The target was the putative phage head-tail adaptor from Mameliella.

Target sequence: MSGADKWRRRLAFDAPAAPTTRNAFGEDVPDGWTESHVTRGDLIYQAGSEAIAAARYAGRQVLKVKIRTGTGARAIKVGWRMRLLANGTTWDVKEVDAITQRAFVFLVIEGPVS

Starting minibinder sequence: GHHRHRERRRIRELEREIQRLNEEINRNFSPEEREEGFRYASRQLDRYRGQLDLEEELRLIIRLLRRVFRALRAQ

All structures and effects on binding described here were computed, and none has been tested by experiment.

The first step introduced R39->E into the starting binder, the initial parent, and predicted affinity was severely compromised. On binder helix 2, R39 had formed a salt bridge with target D92, despite lying near target R60. Glutamate put a like charge beside D92 and rested against target V113, and the pose shifted. Turning attraction to D92 into repulsion probably caused the loss, and the change was dropped.

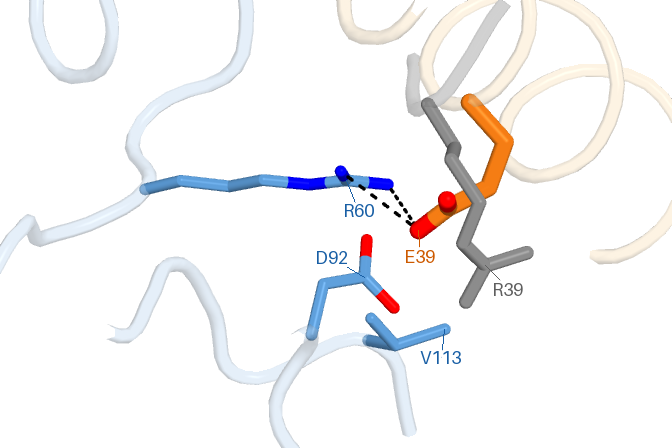
R39->E near target R60, D92 and V113, with the old side chain in gray, the new one in orange and target residues in blue. The close-ups each come from a single predicted structure, whose polar contacts are dashed; the text counts only contacts that most of the models share.

Of the parent and the V68->L variant, the better predicted binder was the parent. Both side chains, on helix 3, packed against target F25, so the contacts did not explain the difference. The longer leucine may have fitted less comfortably against the ring.

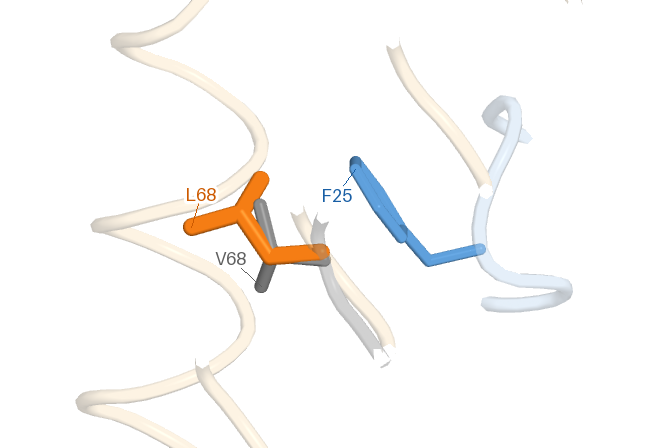
V68->L beside target F25.

With N22->A and L45->M in place, the binder was predicted to underperform the parent. On helix 1, alanine lost the hydrogen bond from N22 to the backbone of target Y57. On helix 2, methionine gave up leucine's faint contact with target A54 and A58. Binder S42 gained a hydrogen bond to target K94, apparently too little compensation, though neither change could be blamed alone.

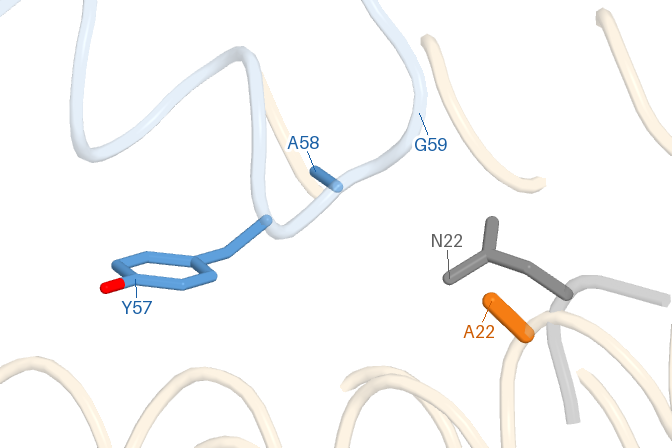
N22->A beside target Y57, A58 and G59.

Introduced into helix 2, D46->N lowered the predicted affinity. D46 had formed a salt bridge with target K94, whereas neutral asparagine only grazed that lysine. The pose shifted, and target Y57 lost its hydrogen bond with binder E15 and its packing with binder L58. Since aspartate and asparagine are similar in size, the missing charge was the likely cause.

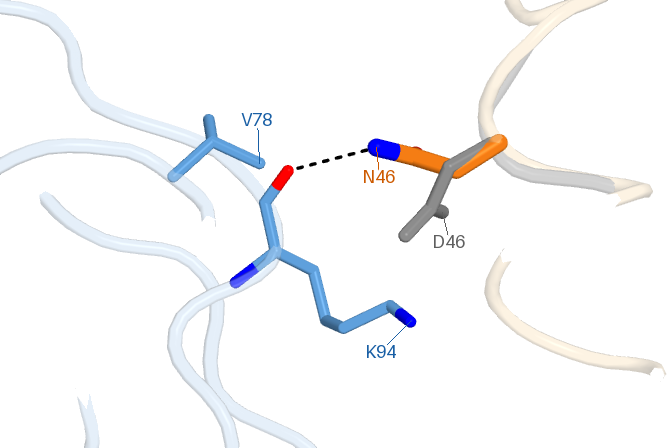
D46->N near target V78 and K94, with the old binder laid onto the new pose.

Between the parent and the P31->R variant, neither was the better predicted binder. P31, on helix 2, had no stable target contact. Arginine reached target V113, as did binder E35 and F38, but hydrogen bonds to target Y57 and N23 disappeared, along with some packing on Y57. Gains and losses seemed to cancel, and the parent was kept.

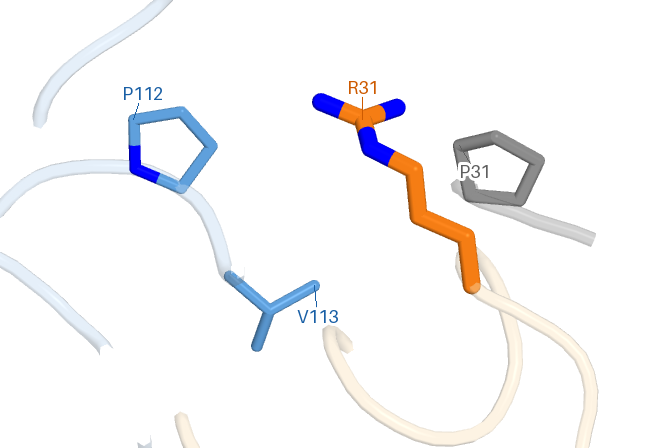
P31->R beside target P112 and V113.

With R49->F in place, the binder fell far below the parent in predicted binding. R49 sat in a binder loop and only brushed target A51, yet the variant could not be placed reliably on the target. So slight a contact did not explain the result; the loop may have needed a polar residue.

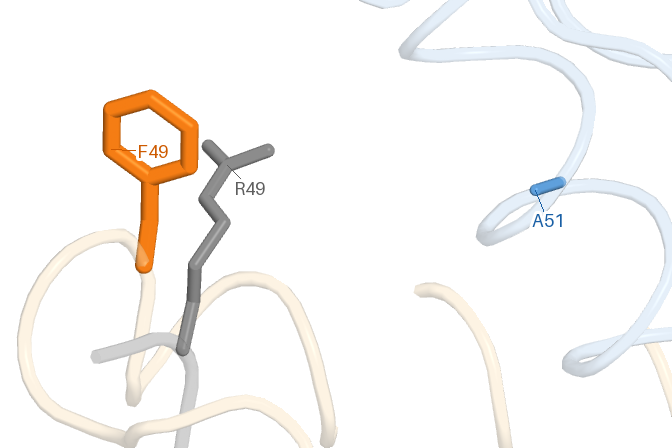
R49->F beside target A51.

Introduced together, Y40->N and L58->P sharply reduced the predicted affinity. Y40 on helix 2 had packed against target F25 and E27, and L58 on helix 3 against target Y57. No dependable pose emerged for the variant. Asparagine lacks tyrosine's broad ring and proline tends to disrupt helices, so either change could have been responsible.

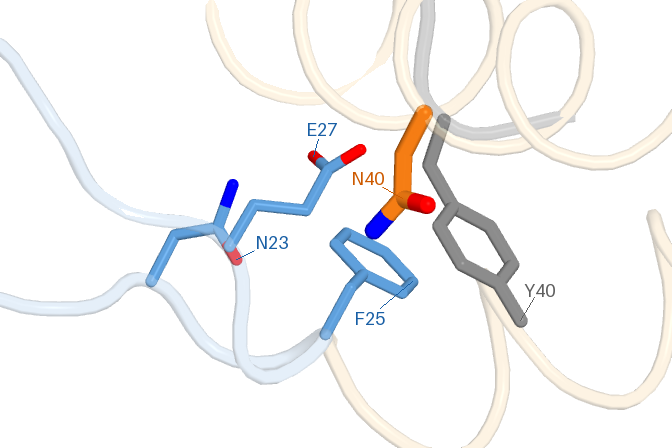
Y40->N near target N23, F25 and E27, with the variant laid onto the parent's pose.

Of the parent and the L45->P variant, the parent was by far the better predicted binder. L45 had made only light contact with target A54 and A58, but with proline the binding pose became uncertain. Proline cannot donate a backbone hydrogen bond, and it probably distorted helix 2, which carried much of the interface.

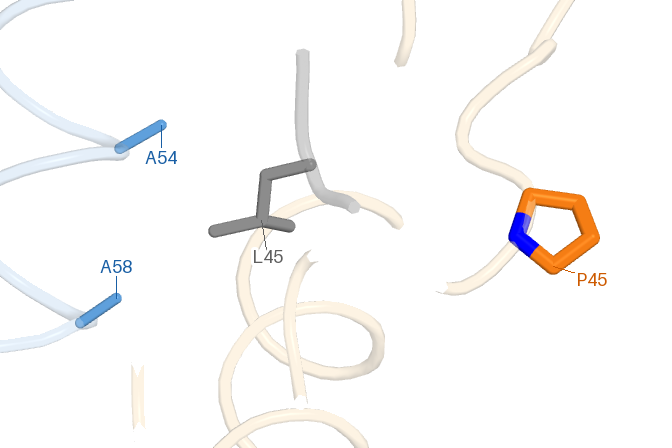
L45->P near target A54 and A58, with the variant superimposed on the parent's pose.

Carrying E35->D, the binder was expected to underperform the parent. On helix 2, the shorter acid kept the salt bridge to target R60 but traded packing on target P112 for packing and a backbone hydrogen bond at V113. Binder E15 and E36 lost their hydrogen bonds to target Y57 and N23, respectively. Glutamate's extra reach may have let it engage R60 without straining those other contacts.

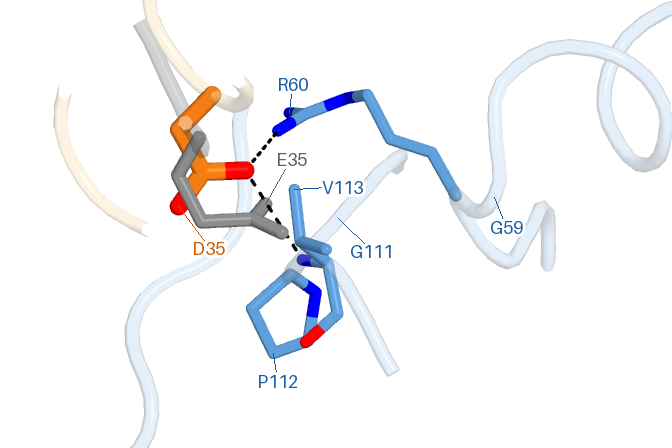
E35->D among target G59, R60, G111, P112 and V113.

Introduced as a pair, D46->E and L54->K improved the predicted affinity. E46 kept the salt bridge to target K94, although it also approached the like charge of target E110. On helix 3, K54 lightly touched target Y57, where leucine had made no lasting contact. A longer acid may have met K94 more easily, or lysine may have better suited its surroundings, but this step did not separate the two. Both changes were carried into the new parent.

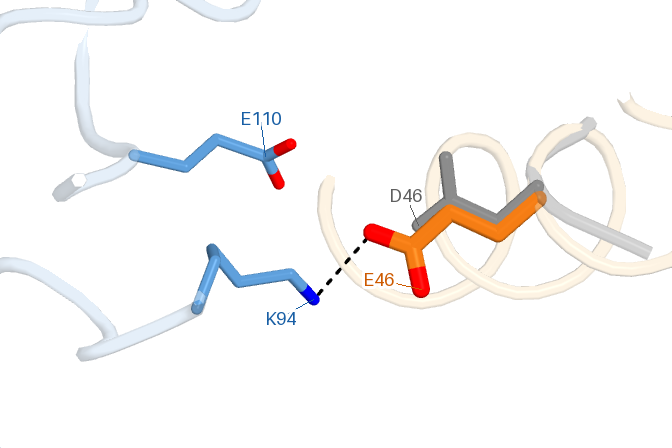
D46->E beside target K94 and E110.

Between this parent and a variant with S42->T and E46->P, the predictions strongly favored the parent. S42 had hydrogen-bonded to target E110 and E46 had paired with target K94; the variant had no trustworthy pose. Proline removed the charge and probably disturbed helix 2, while any effect of the branched threonine remained unresolved.

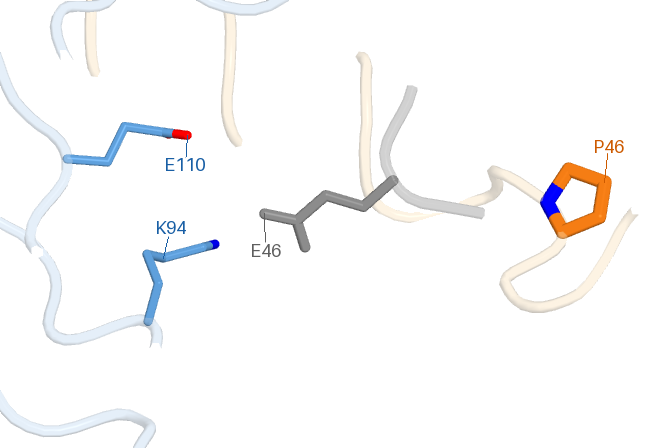
E46->P near target K94 and E110, with the variant laid onto the parent's pose.

With L65->I in place, the binder was predicted to perform far worse than the parent. L65, on helix 3, had only skimmed target Y57 and A58, yet isoleucine left the complex without a reliable arrangement. The contacts offered little explanation. Branching closer to the backbone might have upset packing between the binder's helices.

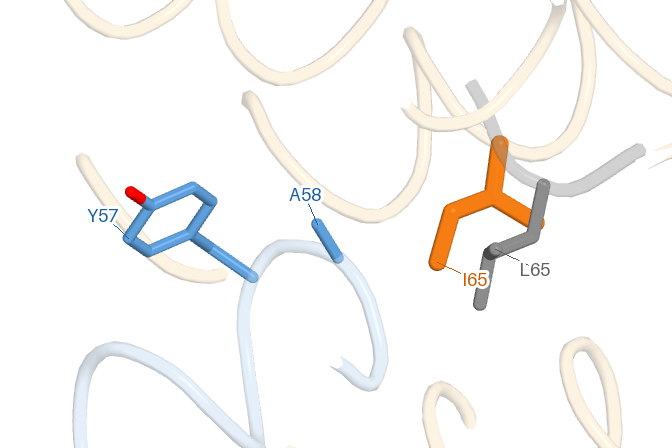
L65->I beside target Y57 and A58.

Made together, A41->F and L65->W greatly weakened predicted binding. Both larger residues, on helices 2 and 3, packed against target A58, which their predecessors had hardly touched. Although other packing appeared too, binder E15 lost its packing on target Y57, binder N22 its hydrogen bond to that residue's backbone, and binder E36 its packing on target F25. The combined bulk seemed to displace more useful contacts than it created.

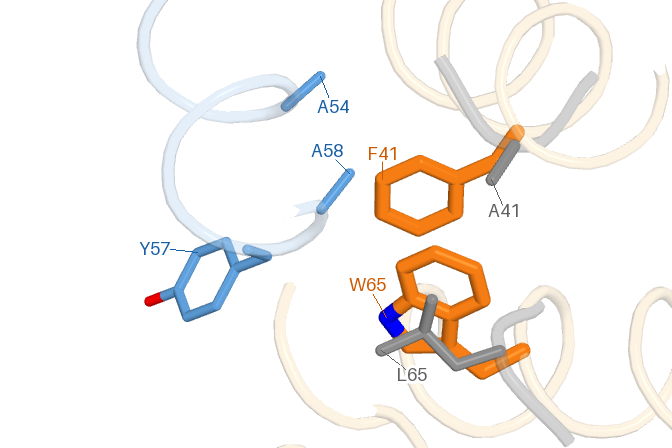
A41->F and L65->W near target A54, Y57 and A58.

Of the parent and the N22->R variant, the better predicted binder was the variant. Arginine on helix 1 hydrogen-bonded to the backbone of target Y57, just as asparagine had, so the contacts alone did not account for the gain. A longer, more flexible donor may have reached that backbone with better geometry, an option the earlier alanine lacked. This variant became the parent.

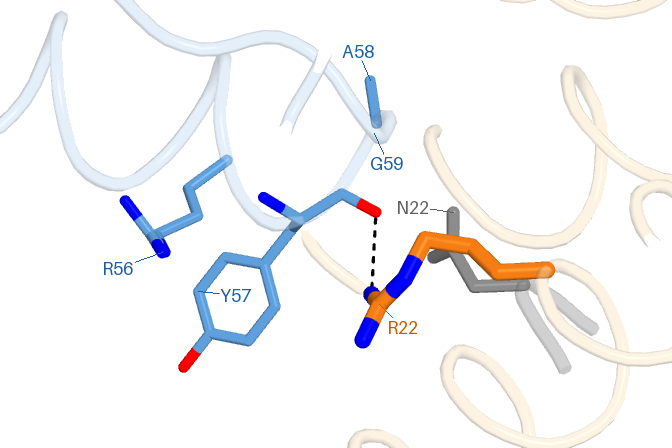
N22->R beside target R56, Y57, A58 and G59.

With R49->L in place, the binder trailed the parent by a wide predicted margin. Leucine packed against target A51, which arginine had scarcely reached, so lost contact was no explanation. Together with the phenylalanine result, this suggested that the binder loop was poorly served by a hydrophobic residue in place of arginine.

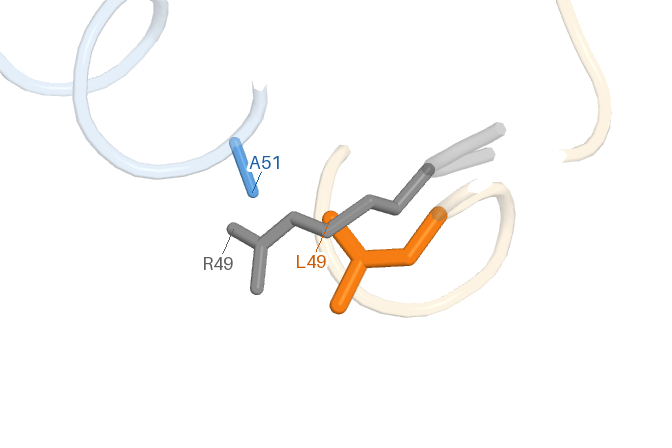
R49->L beside target A51.

Introduced into helix 2, E36->P severely compromised the predicted affinity. E36 had hydrogen-bonded to target N23 and packed against both N23 and F25. The variant yielded no convincing pose, plausibly because proline both removed that side chain and strained the helix.

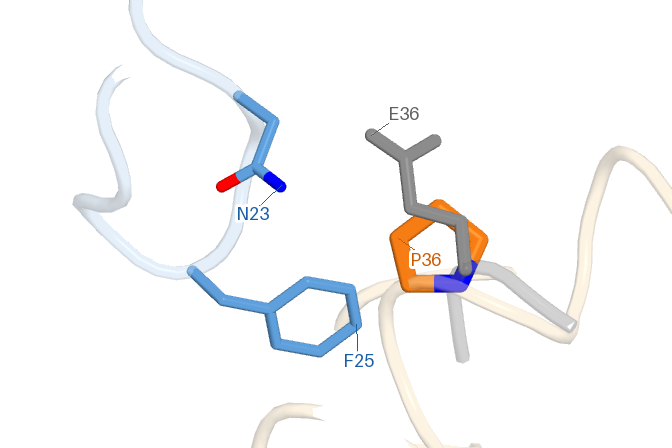
E36->P beside target N23 and F25.

Between the parent and the E57->L variant, the variant was predicted to bind better. E57 on helix 3 had only grazed target A54, and in the starting design it had lain near the like charge of target E50. Leucine packed against A54, probably a better match for that small nonpolar side chain. Binder Q75 lost its contact with target A24, but the change was carried into the new parent.

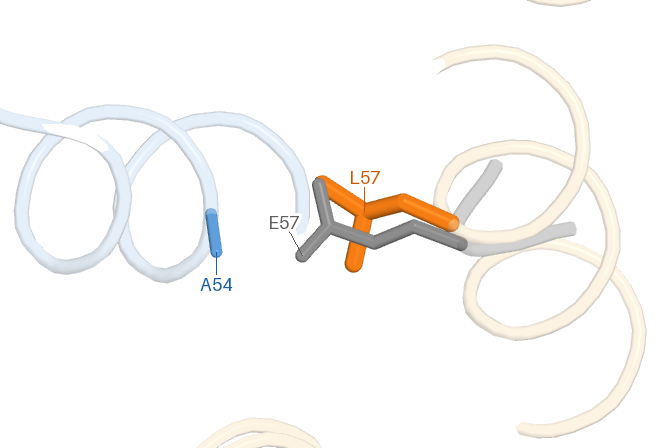
E57->L beside target A54.

With F38->Q in place, the binder was predicted to underperform the parent badly. F38 on helix 2 had lain against target G59 and R60, and glutamine kept only the R60 contact. Binder E35 gained a hydrogen bond to target T90 but left P112, while binder E15 lost its hold on target Y57. A flat ring probably covered the exposed backbone at G59 better than a flexible amide could. The parent was retained.

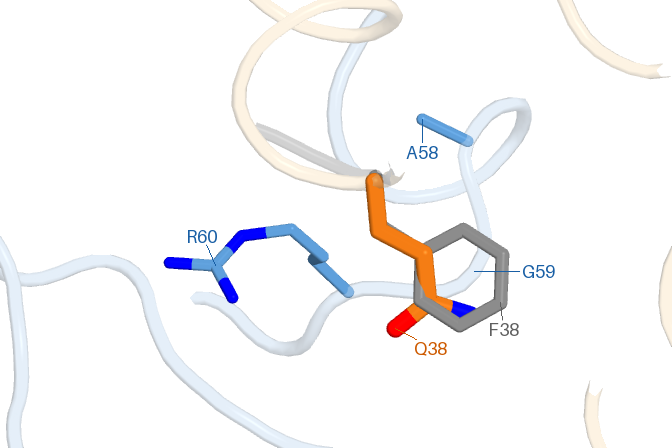
F38->Q beside target A58, G59 and R60.

The best design overall combined N22->R, D46->E, L54->K and E57->L. Its interface was modeled with confidence, and it was predicted to bind far better than the starting design.

Final sequence: GHHRHRERRRIRELEREIQRLREEINRNFSPEEREEGFRYASRQLERYRGQLDKEELLRLIIRLLRRVFRALRAQ

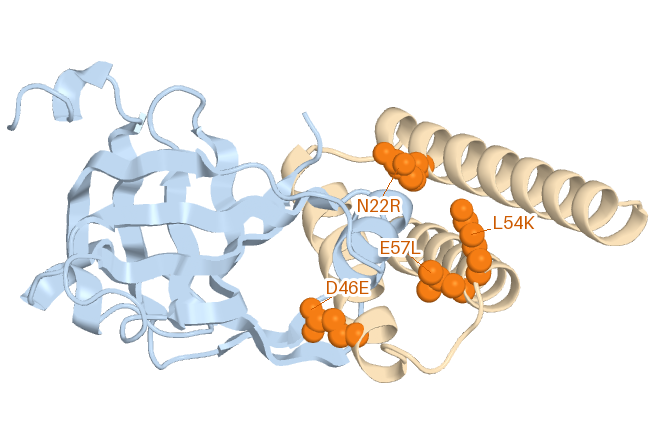
The final complex, with the target in pale blue, the binder in pale orange and the side chains that differ from the start as orange spheres.

The predictions favored a binder that covered two aromatic residues of the target. Target Y57 was met by binder E15, I18, L58 and I61, and target F25 by binder E36, Y40, V68, A71 and L72, with valine preferred to leucine at 68. They also favored an aromatic ring at binder position 38 over target G59 and R60, and leucine at 57 against target A54. Position 22 did best with a long hydrogen-bond donor: in the final model, R22 bonded to the backbone of target R56 and packed against G59.

Along helix 2, the favored design complemented the target's charges. Binder E35 paired with target R60, R39 with target D92, R43 with target E27 and E46 with target K94, while binder E36 and S42 hydrogen-bonded to target N23 and E110. The predictions argued against reversing the charge at binder position 39, neutralizing 46 or shortening 35. They also disfavored new prolines in the contacting helices, hydrophobic replacements for R49, isoleucine at 65, and large aromatics at 41 and 65 together, even where a substitution added contact with the target.